# Designing a minibinder for a response regulator receiver protein

The target is a response regulator receiver protein from Oleidesulfovibrio, or possibly one domain of it.

Target sequence: MTANDSPHVLLVDDEPAFGDVLARRLRRRNIRVTHALDGDTALRMLLNNEFSAVLLDLKMSGISGLEILNVLSRMVPDVPVIMISGHADQETVAHCLANGACQYLPKPCDADEIVSIITRMQKN

Starting minibinder, 73 residues: SFRARLQAALDRIIDFLRNYRKSPAARPALPSVIDAYRAVRERRRRRRRRRKEKGGGGGEEEEEEEEEEEEPP

In silico complex, binder last:
């Protein structure tokens, strides 16, 4: 990429309108965003890209967010996964964290909070 | 090539996830396929890091893209 060295985030969410709004807000903050509408597409995008983080919707049709989380935590353990959901009880949040999610954020997501998490993960 | 091996493992993972809803009997094989993907990915990342150190940075993604599309001699 001749573009800058900005973090590249994979957003996995099956709602086009939500994903478009969030991606625009993140891009204004110098985050590169690739939006995948389903789990199949998200996994295939990992072939060509090394993402800084994955934003993963918990509730999706098809392959579920929990199934994707379990795969990602084993497949790319160095890539932080941030779960997002509009409706998750305390037990579900704990389950996501126990299965490798680095954090859970309720919808609607605050773009500044996401940038803060990603920036913290990139500092060594 | 790393790309071909990664793609083959990924296809198997995706096929398993799709067919898990139809045929859960294949579930025990999934962890080993995921581990194979991770192993090949780690080797590619080490090679890319070494090439970046040799090349002085800046061209890592272009070099990887050329390797994946490079014609044989």
């Amino acid at each position: 990429m001749t573009a800058n060295d900005s973090p590249h985030v994979l957003l996995v969410d099956d709602e086009p309108a939500f994903g478009d709004v969030l991606a625009r807000r993140l891009r204004r903050r110098n985050i590169r965003v690739t939006h995948a509408l389903d789990g199949d597409t998200a996994l295939r995008m990992l072939l060509n890209n090394e993402f800084s983080a994955v934003l993963l919707d918990l509730k999706m049709s098809g392959i579920s967010g929990l199934e994707i989380l379990n795969v990602l935590s084993r497949m790319v353990p160095d890539v932080p996964v941030i779960m997002i959901s509009g409706h998750a009880d305390q037990e579900t949040v704990a389950h996501c964290l126990a299965n490798g999610a680095c954090q859970y954020l309720p919808k609607p997501c605050d773009a500044d909070e996401i940038v803060s998490i990603i920036t913290r993960m990139q500092k060594n | 090539s790393f790309r071909a091996r990664l793609q083959a493992a990924l296809d198997r993972i995706i096929d398993f996830l799709r067919n898990y809803r139809k045929s859960p009997a294949a579930r025990p094989a999934l962890p080993s396929v995921i581990d194979a993907y991770r192993a090949v990915r780690e080797r590619r990342r080490r090679r890319r890091r070494r090439r970046k150190e040799k090349g002085g940075g800046g061209g890592e993604e272009e070099e990887e893209e050329e390797e994946e599309e490079e014609e044989p001699p």

All structures and binding outcomes here are computed rather than measured, so any of them may be mistaken.

## Helix 1 and the hydrophobic patch

The first design makes the replacement L10I in the binder's helix 1, and it ranks higher than the start. Leucine lies against target L43, R44 and M75. Isoleucine keeps L43 and R44 but trades M75 for L46 and L47. Meanwhile, binder I13 comes into contact with target M75, and binder R38 loses touch with it.

The two side chains are the same size, but isoleucine branches closer to the backbone, so the gain probably reflects a better fit to this leucine-rich surface. L10I is kept, and this design becomes the reference, the best so far, from which new designs are made and against which they are compared.

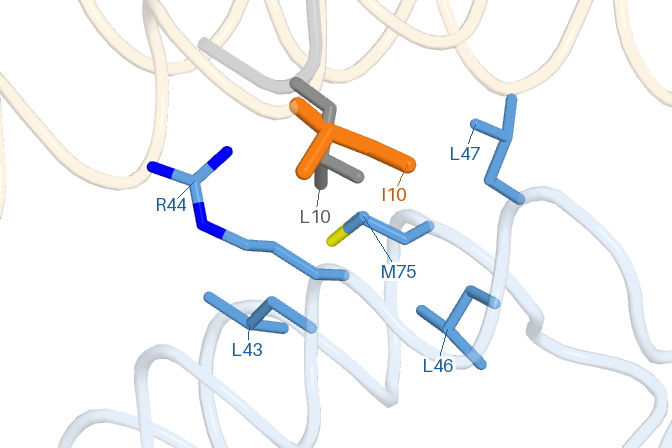
L10I, with the old side chain in gray, the new one in orange, and target L43, R44, L46, L47 and M75 in blue. Each close-up shows one of several predicted models, with close polar atoms joined by dashes; the text counts only contacts that most of the models share.

## The charged rim at target R74 and D40

Pairing L6Q in helix 1 with P31E in helix 2 leaves the ranking about where it was. Binder position 6 only grazes target L47, whether it holds leucine or glutamine. At position 31, a proline that hardly reaches target R74 gives way to a glutamate that forms a salt bridge with it. Elsewhere, the binder's R44 loses its hydrogen bond to the backbone of target L47. Gains and losses may be cancelling, and the pair is not kept.

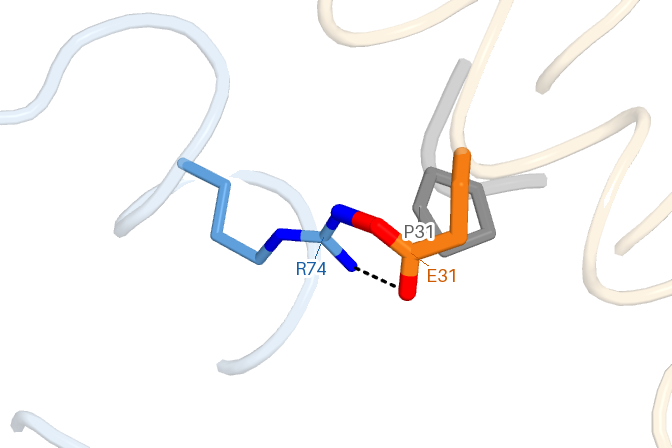
P31E beside target R74.

With R18Y/R49E, the design ranks lower. Binder R18, in helix 1, rests against target D40 and I63 and forms a salt bridge with the aspartate, whereas the tyrosine finds no lasting contact here. Position 49, in helix 2, has no stable partner before or after, although nearby binder R45 loses a salt bridge to target E50. The lost charge pairs are a plausible cause, but the drop cannot be assigned to either replacement alone.

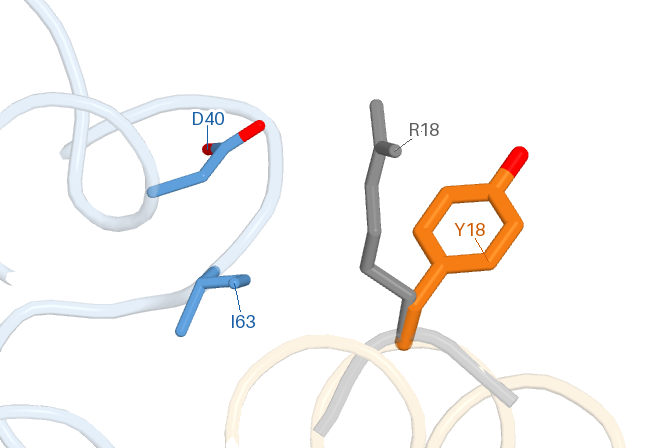
R18Y near target D40 and I63.

## The core around target M75

The next design combines I13F in helix 1 with Y37L in helix 2 and ranks far lower. In the reference, both binder residues lean on target M75. The variant cannot be placed reliably on the target, so its contacts are unknown. Enlarging one side chain while shrinking the other may spoil the fit around the methionine, even though both new residues are hydrophobic.

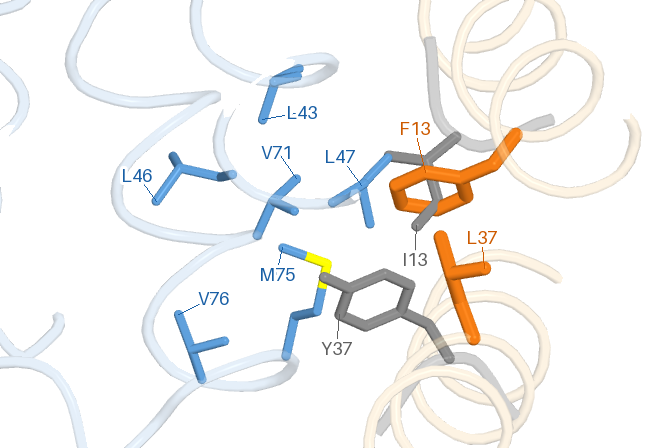
I13F/Y37L with target L43, L46, L47, V71, M75 and V76.

Y37F on its own also ranks far lower. Phenylalanine keeps the ring that meets target M75 and lacks only the hydroxyl, yet again no dependable binding arrangement emerges. The tyrosine shows no hydrogen bond to the target, so the contacts do not explain such a large drop. The reference keeps Y37.

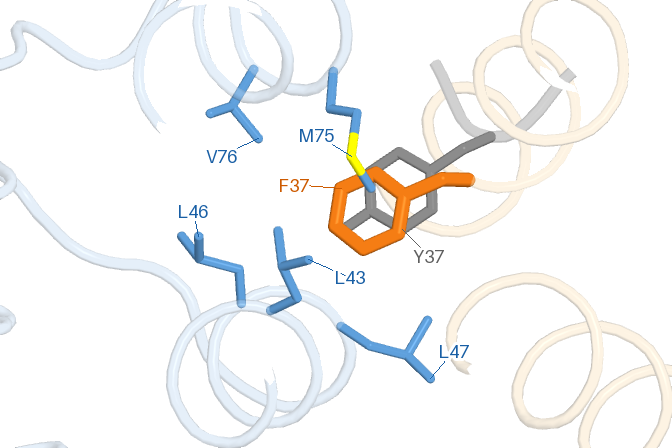
Y37F among target L43, L46, L47, M75 and V76.

## The connecting loop and the start of helix 2

K22R/P31E ranks higher and becomes the new reference. Position 22, in the loop between the binder's helices, makes no persistent contact as lysine or arginine. E31 again turns proline's glancing touch into a salt bridge with target R74.

An acid suits that positive charge, and the bridge is the visible gain. However, the same bridge brings no net improvement alongside L6Q. Perhaps L6Q offsets it, or perhaps K22R helps indirectly. Neither K22R nor P31E is tested alone, so they share the credit and go forward together with L10I.

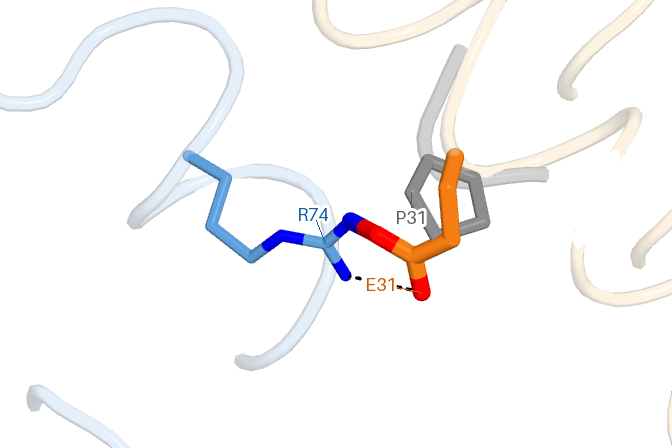
P31E and target R74 in the K22R/P31E design.

## Helix 1 near target D40

R12D/R18Y, both in helix 1, ranks about level with the new reference. Binder position 12 has no regular target partner with either charge. This time Y18 does engage, hydrogen bonding to target D40 and lying against D40 and I63. These contacts may make up for arginine's lost salt bridge, which would fit with the lower rank of the earlier design in which tyrosine fails to make them. Neither replacement is adopted.

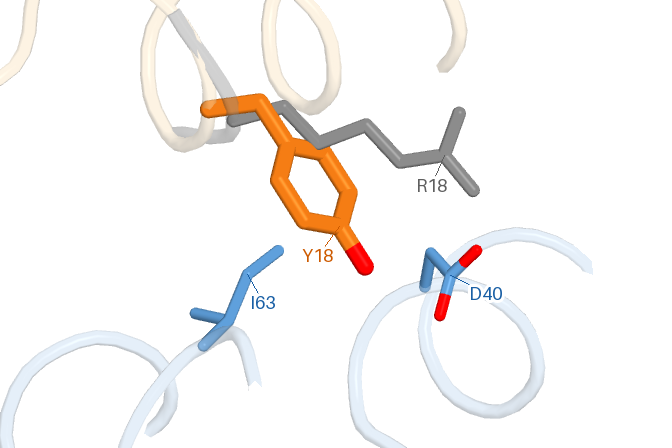
R18Y with target D40 and I63 in the R12D/R18Y design.

## The edges of the interface and the tail

Reversing a charge in helix 2 with R43E makes little difference to the rank. Neither side chain holds on to the target. Binder I10 picks up a contact with target L46 in this model, without evident benefit, and the reference stands.

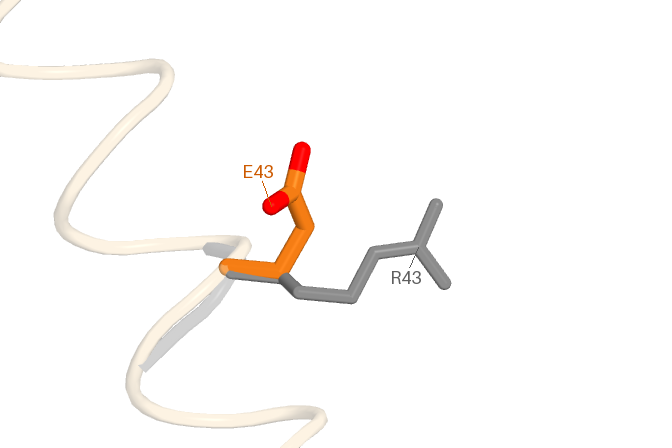
R43E, with no target residue close enough to draw.

E71I, in the binder's acidic tail, likewise ranks about the same. Going from a charged side chain to a hydrophobic one is a big chemical change, but neither has a lasting target contact, which probably explains the lack of effect.

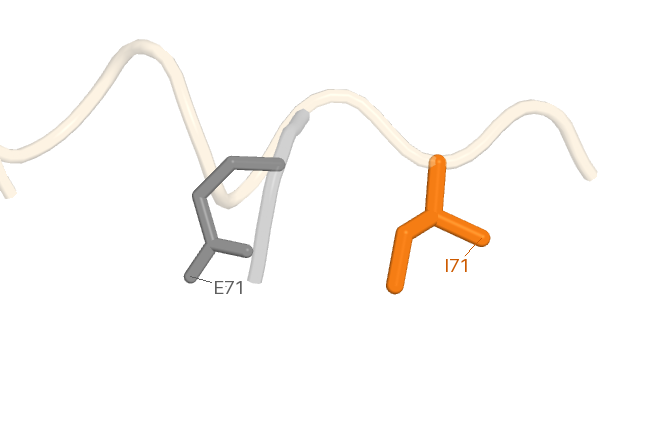
E71I, with the old binder laid onto the new pose and no target residue near enough to show.

Back in helix 1, Q7R leaves the rank essentially unchanged. Arginine rests on target L47 as glutamine does, presumably because both offer a stretch of methylene groups, and leucine has no use for the added charge. Binder R27 also comes near target R74, a pairing of like charges with no clear net cost. Q7 stays.

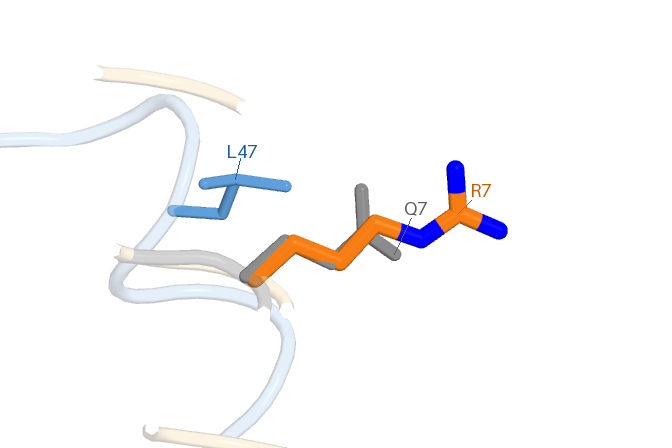
Q7R next to target L47.

## Positions facing target D40, M75 and D78

R18Y/Y37F ranks on a par with the reference. Y18 again swaps the salt bridge to target D40 for a hydrogen bond and for packing against D40 and I63. F37 keeps the contact with target M75 and also reaches L46.

The same Y37F ranks far lower in the earlier reference, so the hydroxyl is not always required. K22R/P31E may steady the complex enough to tolerate its loss, or Y18 may compensate. This design cannot distinguish the two explanations, and it is not carried forward.

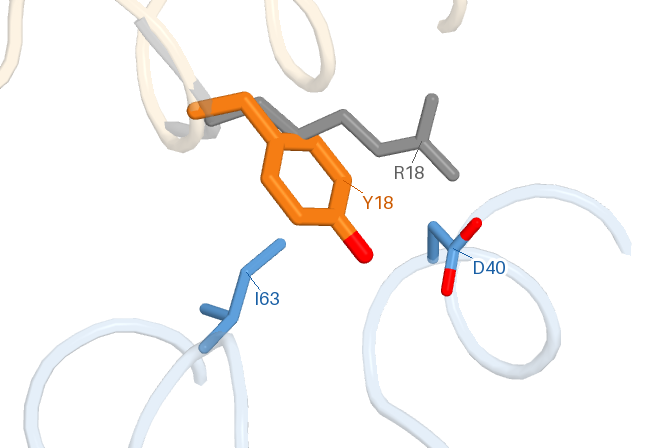
R18Y with target D40 and I63 in the R18Y/Y37F design.

One turn along helix 2 from position 37, R41M ranks lower. Binder R41 forms salt bridges with target E50 and D78 while lying against V76. Methionine is also long and flexible, but it is uncharged and retains none of these contacts. Because this replacement comes alone, it is good evidence that the predictions favor arginine here, most likely for its positive charge between the target's acidic loop residues.

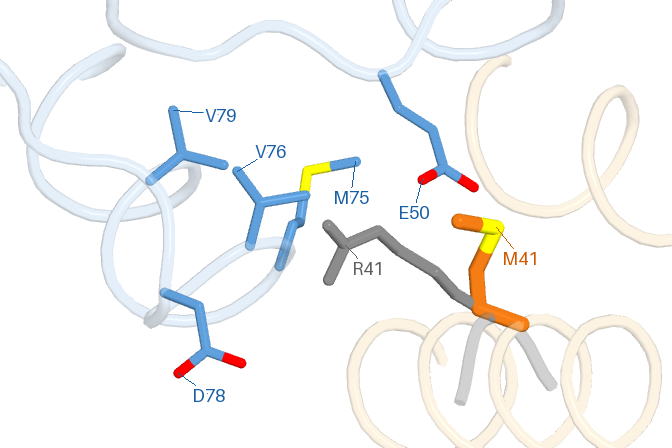
R41M with target E50, M75, V76, D78 and V79.

## The end of helix 1 and the loops

Combining R18Y with E71I produces no real shift in rank. Y18 makes its hydrogen bond to target D40 and sits against D40 and I63 in place of the salt bridge, while the isoleucine in the tail again finds no partner. The reference is unchanged.

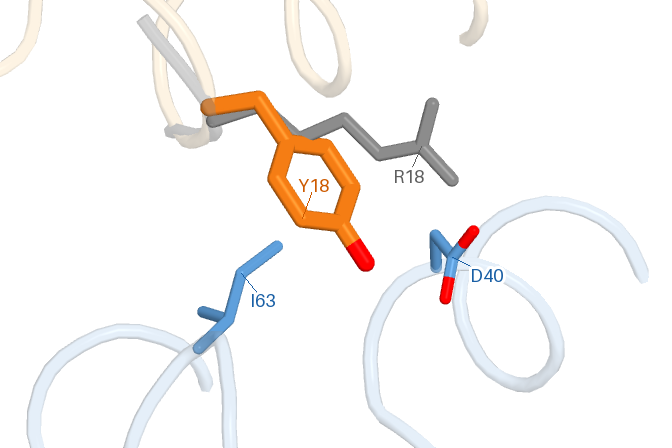
R18Y with target D40 and I63 in the R18Y/E71I design.

S23T, in the connecting loop, ranks much like the reference. Threonine adds a methyl group at a position where neither residue has a settled contact with the target, so there seems to be little to gain or lose. Serine stays.

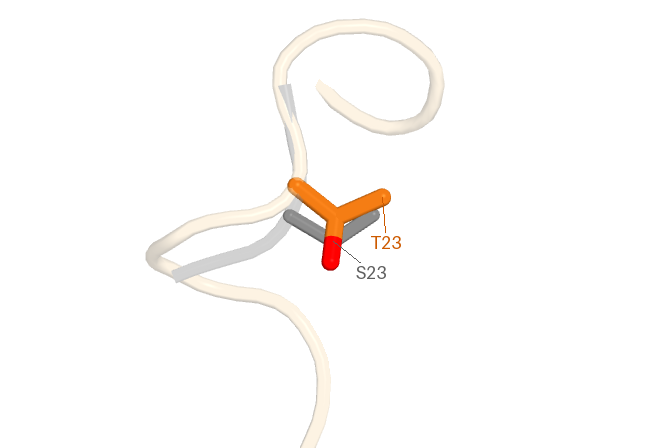
S23T, with no target residue within drawing distance.

Made alone, R18Y roughly ties with the reference. The tyrosine once more hydrogen bonds to target D40 and presses against D40 and I63, and binder R27 approaches the similarly charged target R74. With no second replacement involved, tyrosine's contacts look like an even trade for arginine's salt bridge in this background. R18 is retained.

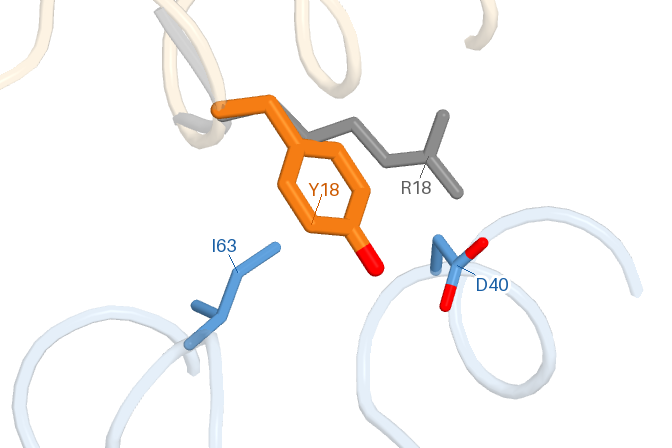
R18Y alone, beside target D40 and I63.

## Side chains near target L47 and M75

The L6F design ranks far lower. Phenylalanine, like the leucine before it in helix 1, only brushes target L47, so the contacts offer no explanation. Glutamine is tolerated here alongside P31E, which suggests that the bulky ring, more than the loss of leucine, is the trouble. It might disturb the binder's own packing, but that is a guess.

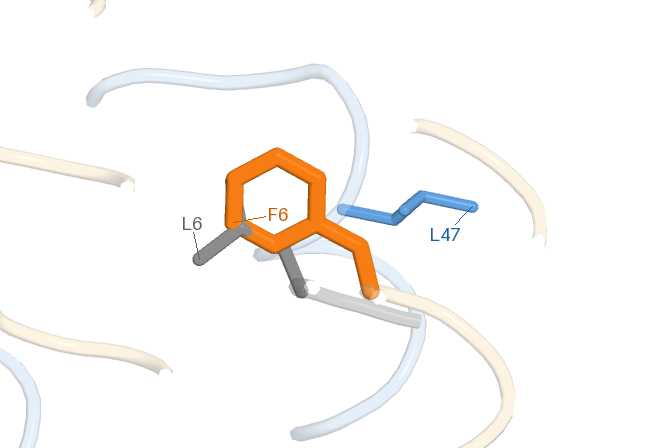
L6F near target L47.

In helix 2, Y37R also ranks far lower. Tyrosine sits against target M75, whereas the arginine variant yields no trustworthy placement on the target. A charged group is probably a poor match for this hydrophobic surface, and the aromatic ring is lost as well. Neither this replacement nor L6F is kept.

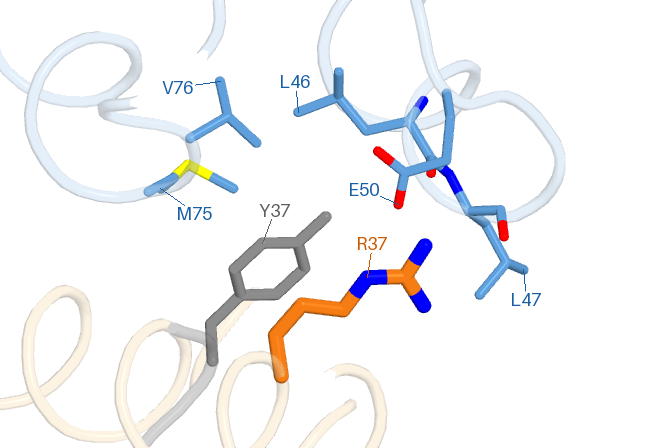
Y37R, with the variant laid onto the earlier design's pose, near target L46, L47, E50, M75 and V76.

## The whole interface

The best design overall is L10I/K22R/P31E. It ranks far higher than the start, and its interface is predicted with confidence.

Final sequence: SFRARLQAAIDRIIDFLRNYRRSPAARPALESVIDAYRAVRERRRRRRRRRKEKGGGGGEEEEEEEEEEEEPP

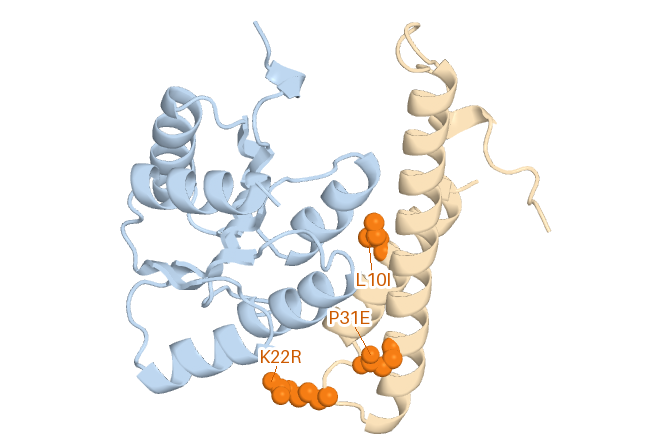
The final complex, with the target in pale blue, the binder in pale orange and the side chains that differ from the start as orange spheres.

## What this target wants from a binder

The predictions favor a closely fitted hydrophobic core. On helix 1, binder I10 and I14 cover the target helix around L43 and R44, while I13 and L17 reach toward target I63, V71 and M75. Isoleucine is preferred to leucine at position 10. From helix 2, binder I34 and Y37 meet target M75. Tyrosine is the safest choice at 37, as phenylalanine is tolerated in only one of the two settings tried.

Around that core, the models favor complementary charges. The best-supported case is binder R41, between target E50 and D78. Binder E31 pairs with target R74, though its predicted benefit appears only together with K22R. Position 18 suits a side chain that engages target D40, either arginine or, in the final background, tyrosine. The final model also pairs binder R21 with target E67 and binder R45 with target D78, but no replacement tests these.

The changes to avoid, by these predictions, are removing the charge at binder position 41, putting arginine at 37 or phenylalanine at 6, and the combinations I13F/Y37L and R18Y/R49E. Single replacements at positions without target contacts, such as 23, 43 and 71, do little for predicted binding.